The target is an HTH luxR-type domain-containing protein from Actinomycetes.

Target sequence: MTALRQGGPDGAQALLTARQTEVVRLAALGLTAKETARRLGISKNTVDEHLSEARRRVGATTKSHLVGWAVASGIVPG

Starting antibody Fv, with heavy (HC) and light (LC) chains each numbered sequentially: VH: QITLKESGPTLVKPTQTLTLTCTFSGFSLSTPGTDVSWIRQPPGKALEWLAEIWRLDYKQYNPSLKSRLTVTKDTSKNQVVLTMTNMDPVDTATYYCARGTERPFDYWGQGTLVTVSS VL: DIQMTQSPSSLSTSVGDRVTITCRASQEISKNLAWYQQKPGKAPKLLIYDATSLQSGVASRFSGSGSGTDFTFTISSLQPEDVATYFCQQNNQVPLTFGQGTKLEIK

Here is the predicted structure of the unmutated complex.
């Protein structure tokens, strides 16, 4: 069970790994999984795994929900 | 209707630089996740991916050929240009440009055969 | 780099037969695999993407299966127009790599 936490950037970052945070930030900027993979020098499968695990950890059901959470939590600048 | 077409010289001498142009229509490189790639196929052999270029001028090259390749774009002309230096007879191949999306290469040009011979 | 190994390298069979071609990736690629058809002198045509999804306008006799490292491409009932070379391609990571191809002929 993943607890959703709303306590500002530091609290929200405790839910996500550094790499998951990077992937979520790029998704919030509108990059696709393919573009994110190329930007970070990792595979598309790895990006998809990071997004899936990030959704699980924050209790988001969709990528859009995850991005909205990240913006609201201050991980991604508004 | 999405189309791509390769143009450039069909005969190149060893050591010369090859310049190929891909002119495309029906889509934009401004679309997220869309790229134009260059892929070549030596006669009777497997396809080899060379380079990609997509929005924000992001590019990637096949590491085995990176020192010889440059890809650029002219968005206003819907063109992508590949430059490959120091051509050798082993580089004789059909050169394709293709559109990539979240699906791999869903549209291809007809290809152009480039022969490298003295 | 991810090597893509196809089997068989060539295949000769009869109209109406079931055709099976395999592709193995040298490392995990999930379902990031495509299948192409290429006829002599022509550009490749995308048939299957994401290992199992049929591209728009492609006949339903073509199918793909698999995930991870082992993938299969099937033609359920071979038609005369299916004479071509078929090859897989991984789009998991750069450099994007292709199988060597399987040349399909009719007896």
């Amino acid at each position: 069970m993943t607890a959703l936490r709303q306590g500002g950037p530091d609290g929200a970052q405790a839910l996500l790994t550094a790499r998951q945070t990077e992937v979520v930030r790029l998704a919030a900027l509108g990059l696709t999984a393919k573009e994110t993979a190329r930007r970070l020098g990792i595979s598309k499968n790895t990006v998809d795994e990071h997004l899936s695990e990030a959704r699980r950890r924050v209790g988001a059901t969709t990528k859009s929900h995850l991005v909205g959470w990240a913006v609201a939590s201050g991980i991604v600048p508004g | 209707q999405i189309t791509l077409k390769e143009s450039g010289p069909t005969l190149v001498k060893p050591t010369q630089t090859l310049t190929l142009t891909c002119t495309f229509s029906g889509f934009s490189l401004s679309t997220p996740g869309t790229d134009v790639s260059w892929i070549r196929q030596p006669p009777g052999k497997a396809l080899e991916w060379l380079a990609e270029i997509w929005r924000l001028d992001y590019k990637q090259y096949n590491p085995s050929l990176k020192s010889r390749l440059t890809v650029t774009k002219d968005t206003s002309k819907n063109q992508v240009v590949l430059t490959m230096t120091n051509m050798d007879p082993v580089d004789t191949a059909t050169y394709y440009c293709a559109r990539g999306t979240e699906r791999p290469f869903d549209y291809w040009g007809q290809g152009t055969l480039v022969t490298v011979s003295s | 780099d991810i090597q893509m190994t196809q089997s068989p390298s060539s295949l000769s069979t009869s109209v109406g037969d079931r055709v099976t071609i395999t592709c193995r990736a040298s490392q995990e690629i999930s379902k990031n695999l495509a299948w192409y058809q290429q006829k002599p002198g022509k550009a490749p045509k995308l048939l299957i993407y994401d290992a199992t999804s049929l591209q728009s306008g492609v006949a339903s006799r073509f199918s793909g299966s698999g995930s991870g490292t082992d993938f299969t491409f099937t033609i359920s009932s071979l038609q005369p127009e299916d004479v071509a070379t078929y090859f897989c391609q991984q789009n998991n990571q750069v450099p994007l790599t292709f199988g060597q191809g399987t040349k399909l002929e009719i007896k």

Nothing here is measured; all structures and outcomes are computed predictions.

## Design 1: HC Arg55Phe

The predicted outcome of HC Arg55Phe is no real change in binding. In CDR-H2, arginine forms a salt bridge with target Glu35 and a hydrogen bond to the target Gly30 backbone. Phenylalanine only grazes Glu35, which suggests those polar contacts are dispensable. The starting design remains the running best.

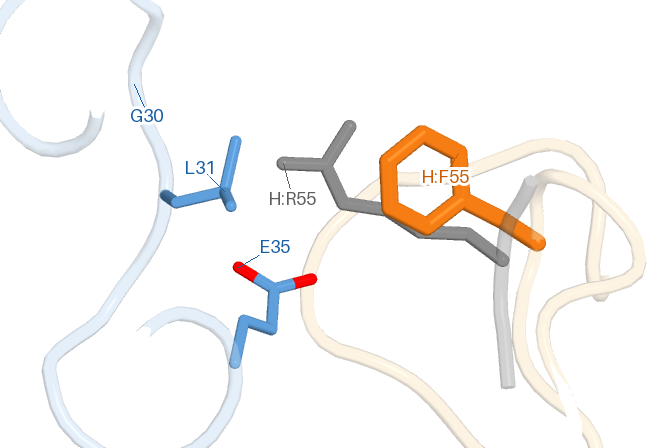
HC Arg55Phe, with the old side chain gray, the new one orange, and target Gly30, Leu31 and Glu35 blue. The close-ups each come from a single predicted structure, whose polar contacts are dashed; the description keeps to bonds found in a majority of the models.

## Design 2: HC Thr101His

With HC Thr101His, predicted binding suffers badly. This CDR-H3 threonine only brushes target Lys34, yet with histidine the antibody cannot be placed reliably. The ring may be too large, but the contacts do not show this. Threonine stays.

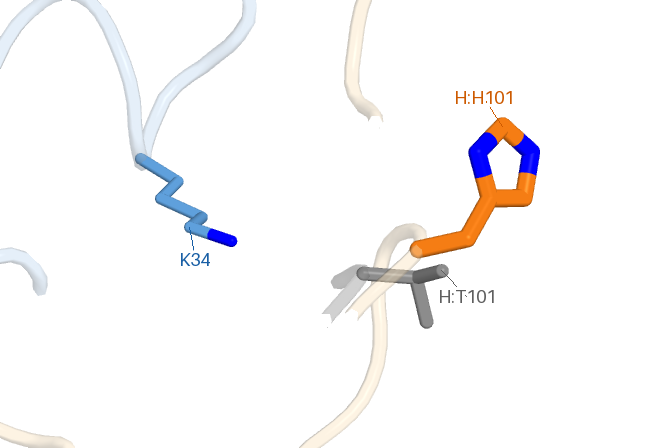
HC Thr101His overlaid on the running best's pose, beside target Lys34.

## Design 3: HC Arg55Tyr

In this model, HC Arg55Tyr appears to leave the antibody no better or worse at binding. Tyrosine rests against target Glu35, replacing arginine's salt bridge and hydrogen bond. The position seems to tolerate aromatic rings without benefit, and arginine stays.

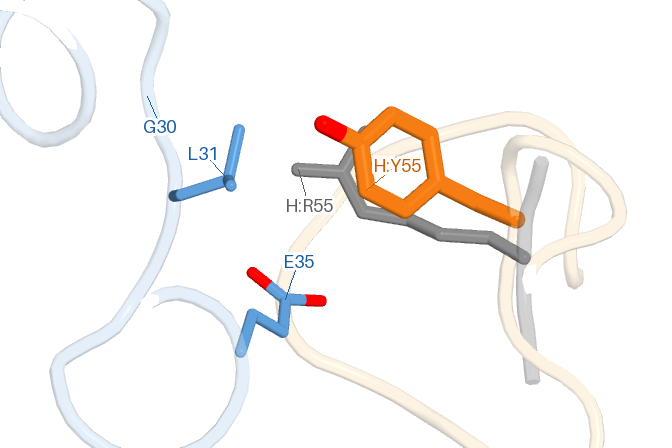
HC Arg55Tyr with target Gly30, Leu31 and Glu35.

## Design 4: HC Glu52Arg

For HC Glu52Arg, the computed consequence for complex formation is a large loss. The CDR-H2 glutamate lies against target Arg38 and forms a salt bridge with it. The variant has no dependable binding mode, plausibly because two positive charges would meet. Glutamate is retained.

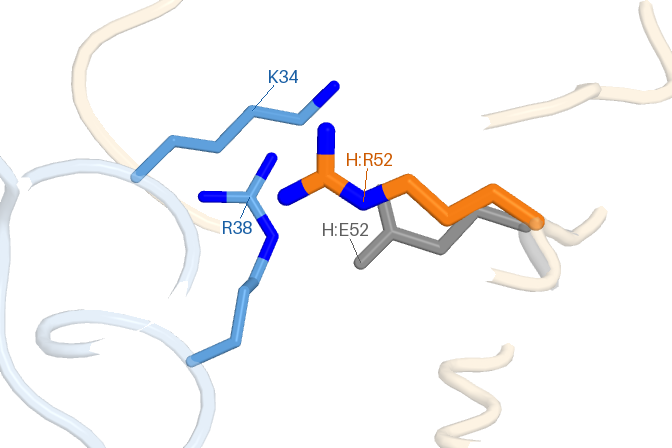
HC Glu52Arg overlaid on the running best's pose, with target Lys34 and Arg38.

## Design 5: LC Asn91Asp

The LC Asn91Asp variant is predicted to bind more avidly than the running best. In CDR-L3, asparagine scarcely reaches target Lys44, whereas aspartate forms a salt bridge with target Arg38. LC Asn32 also gains packing against target Lys44. An extra negative charge probably suits this basic surface, and the substitution is carried forward.

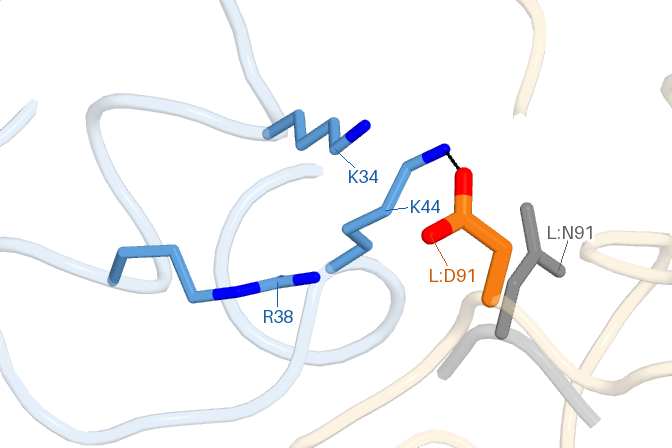
LC Asn91Asp with target Lys34, Arg38 and Lys44.

## Design 6: HC Gly33Leu and HC Glu52Trp

Once HC Gly33Leu and HC Glu52Trp are in the sequence, affinity is expected to be much lower. Beforehand, the glycine backbone in CDR-H1 hydrogen-bonds to target Glu35, and the glutamate pairs with target Arg38. Afterwards, the complex is too uncertain to read. Added bulk or lost charge could be responsible, and neither substitution can be singled out. Both are dropped.

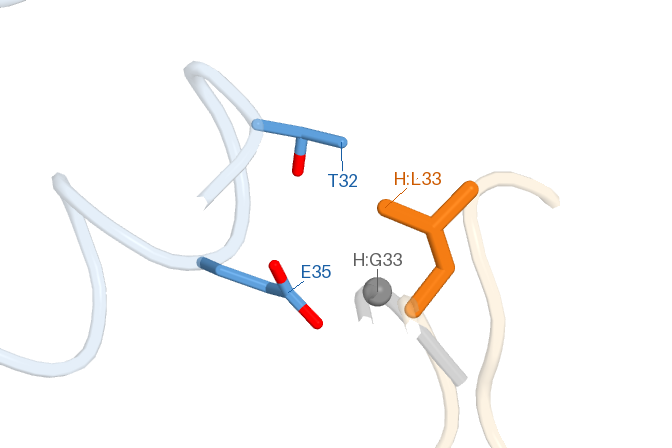
HC Gly33Leu with target Thr32 and Glu35.

## Design 7: HC Glu102Asp

The modelled outcome of HC Glu102Asp is essentially unchanged binding. The CDR-H3 glutamate touches and hydrogen-bonds to target Thr32, while the shorter aspartate keeps no consistent target contact. That interaction apparently contributes little. The running best keeps glutamate.

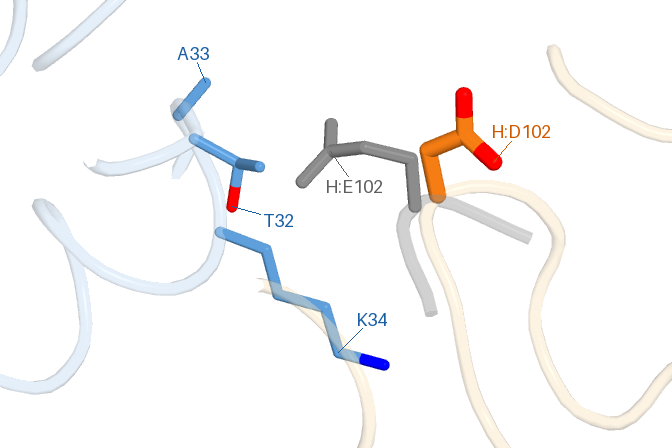
HC Glu102Asp with target Thr32, Ala33 and Lys34.

## Design 8: HC Glu102Gly

With HC Glu102Gly, predicted binding falls sharply, and no reliable complex emerges. Losing the target Thr32 contact is an unlikely explanation, since aspartate loses it harmlessly. Glycine may instead loosen the loop or remove a useful negative charge. It is not kept.

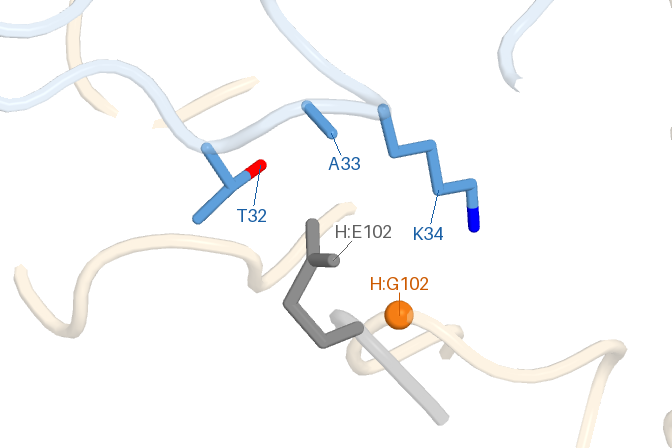
HC Glu102Gly with target Thr32, Ala33 and Lys34.

## Design 9: LC Asp91Ile and LC Val94Leu

In this model, LC Asp91Ile and LC Val94Leu appear to leave the antibody worse at binding. Isoleucine gives up the salt bridge to target Arg38 without a lasting replacement, while leucine sits against Arg38 as valine does. The lost charge is the likelier cause, though the pair does not isolate it. Neither is kept.

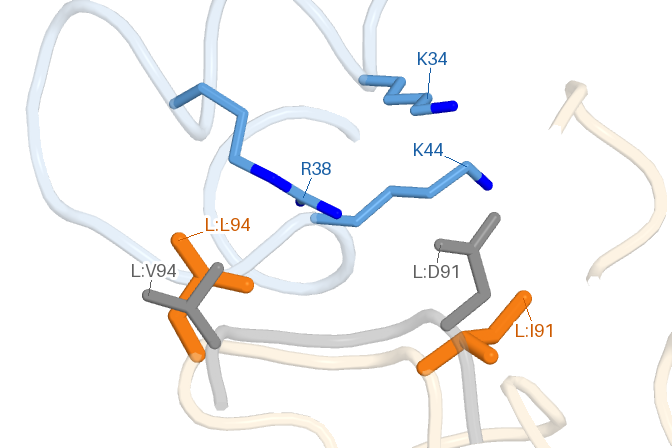
LC Asp91Ile and LC Val94Leu with target Lys34, Arg38 and Lys44.

## Design 10: HC Tyr58Phe and HC Gln60Val

For HC Tyr58Phe with HC Gln60Val, the computed consequence is a gain in binding. Phenylalanine loses tyrosine's hydrogen bond to the target Arg38 backbone but still lies against target Arg38 and Arg39. Valine packs against Arg38, which glutamine only skims, and LC Asp91 loses its salt bridge to that residue. Better nonpolar packing along the arginine may outweigh the polar losses, although the individual contributions are unknown. Both substitutions join the running best.

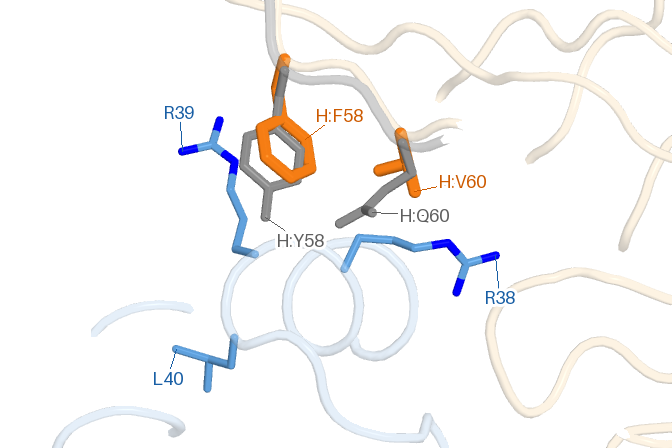
HC Tyr58Phe and HC Gln60Val with target Arg38, Arg39 and Leu40.

## Design 11: LC Val94Tyr

The LC Val94Tyr variant is predicted to bind far less avidly than the running best. Valine nestles against target Arg38, whereas tyrosine leaves the antibody's placement uncertain. A large ring probably overfills this space, and valine stays.

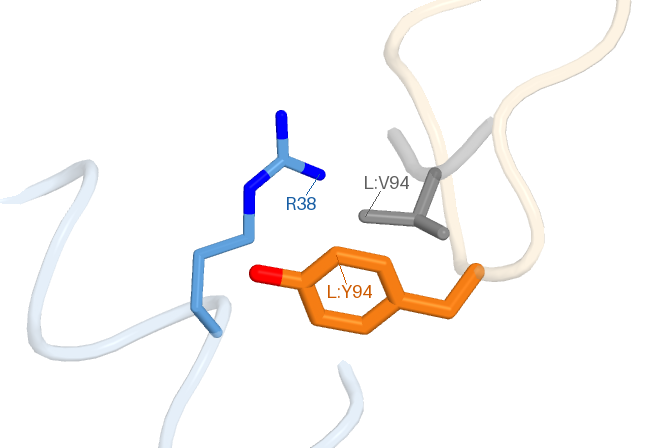
LC Val94Tyr with target Arg38.

## Design 12: HC Glu52Tyr

Once HC Glu52Tyr is in the sequence, expected affinity is much lower. Tyrosine cannot reproduce glutamate's salt bridge to target Arg38, and the model settles on no convincing arrangement. An aromatic ring seems a poor substitute for that charge pair, so glutamate remains.

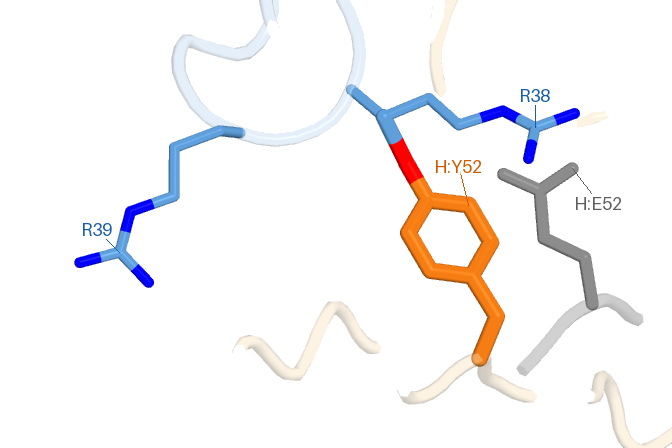
HC Glu52Tyr with target Arg38 and Arg39.

## Design 13: LC Asp50Thr and LC Asn92Tyr

The predicted outcome of LC Asp50Thr with LC Asn92Tyr is a large loss of binding. Threonine in CDR-L2 forfeits aspartate's salt bridge to target Lys44. Tyrosine trades asparagine's hydrogen bonds with the backbone of target Lys44 and Asn45 for packing against target Ser43.

Other contacts shift too. LC Asp91 gains salt bridges to target Lys34 and Arg38, and LC Asn32 moves its hydrogen bond from target Lys44 to Asn45. LC Ser30 and HC Glu102 lose packing against target Asn45 and Thr32, respectively. The new contacts apparently cannot compensate, and the blame cannot be divided between the substitutions. Both are dropped.

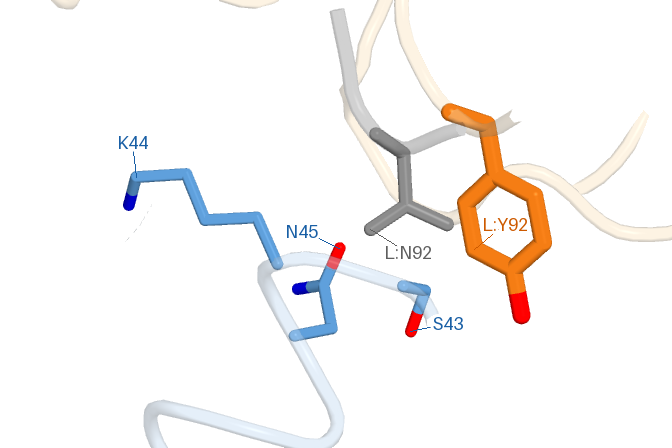
LC Asn92Tyr with target Ser43, Lys44 and Asn45.

## Design 14: HC Glu52Gln and HC Gly100Ala

With HC Glu52Gln and HC Gly100Ala, modelled binding suffers severely, and no trustworthy structure results. Glutamine keeps glutamate's size but lacks the charge that pairs with target Arg38. Alanine adds a methyl group where glycine just reaches target Lys34. Either could be responsible, and neither is kept.

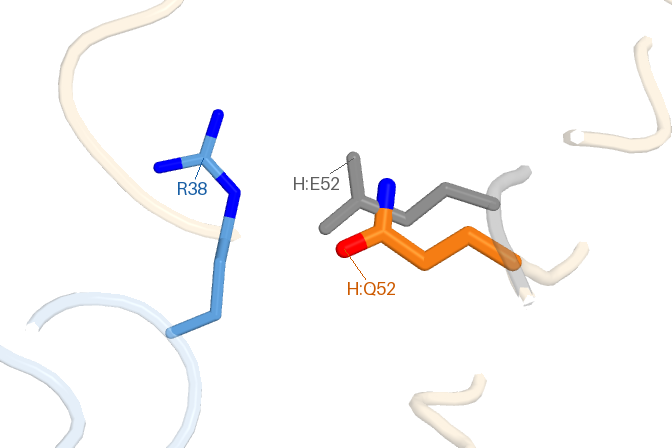
HC Glu52Gln with target Arg38.

## Design 15: HC Trp54Asp

In this model, HC Trp54Asp appears to leave the antibody better at binding. Tryptophan in CDR-H2 lies across target Lys34, Glu35 and Arg38. Aspartate instead forms a salt bridge with target Arg39, despite sitting near the like charge of Glu35. HC Arg55 regains a hydrogen bond to the target Gly30 backbone, while LC Asn32 loses its hydrogen bond and packing with target Lys44. The new charge pair plausibly outweighs these costs, and the substitution is kept.

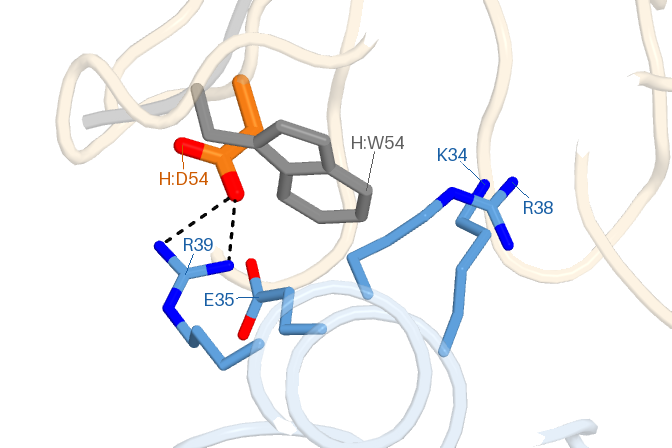
HC Trp54Asp with target Lys34, Glu35, Arg38 and Arg39.

## The final design and the target's preferences

Design 15 is the overall best, with far better predicted binding than the start. It carries LC Asn91Asp and HC Trp54Asp, Tyr58Phe and Gln60Val, and its interface is modelled with confidence.

Final sequence: VH: QITLKESGPTLVKPTQTLTLTCTFSGFSLSTPGTDVSWIRQPPGKALEWLAEIDRLDFKVYNPSLKSRLTVTKDTSKNQVVLTMTNMDPVDTATYYCARGTERPFDYWGQGTLVTVSS VL: DIQMTQSPSSLSTSVGDRVTITCRASQEISKNLAWYQQKPGKAPKLLIYDATSLQSGVASRFSGSGSGTDFTFTISSLQPEDVATYFCQQDNQVPLTFGQGTKLEIK

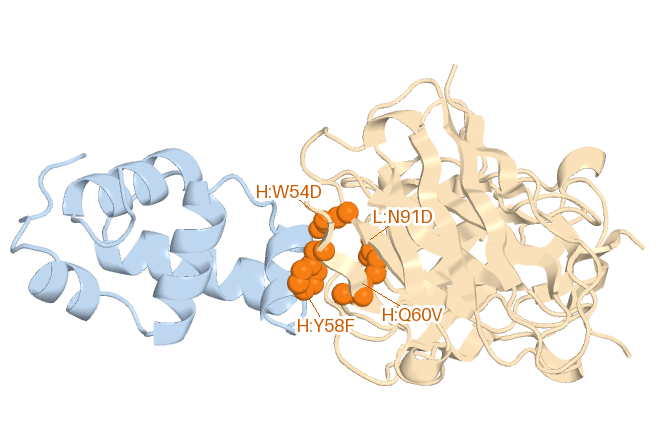
The final complex, with the target pale blue, the antibody pale orange and side chains that differ from the start as orange spheres.

The predictions favor acidic side chains facing the target's basic residues. In the final model, HC Asp35 pairs with target Lys34, HC Glu52 with target Arg38, HC Asp54 with target Arg39, and LC Asp91 with target Lys44, though Asp91's partner varies between designs. Every variant that replaces HC Glu52, alone or in a pair, fares far worse.

Around target Arg38, they favor nonpolar packing from HC Phe58 and the compact HC Val60 and LC Val94. Hydrogen bonds involving backbone atoms tie HC Gly33 to target Glu35, HC Thr101 to target Lys34, and LC Asn92 to target Lys44 and Asn45. There is latitude for aromatic rings at HC 55 and for aspartate at HC 102.

The predictions argue against histidine at HC 101, glycine at HC 102, tyrosine at LC 94, and the paired substitutions that remove the acids at LC 50 or LC 91. Overall, they favor matched charges and snug packing over added bulk.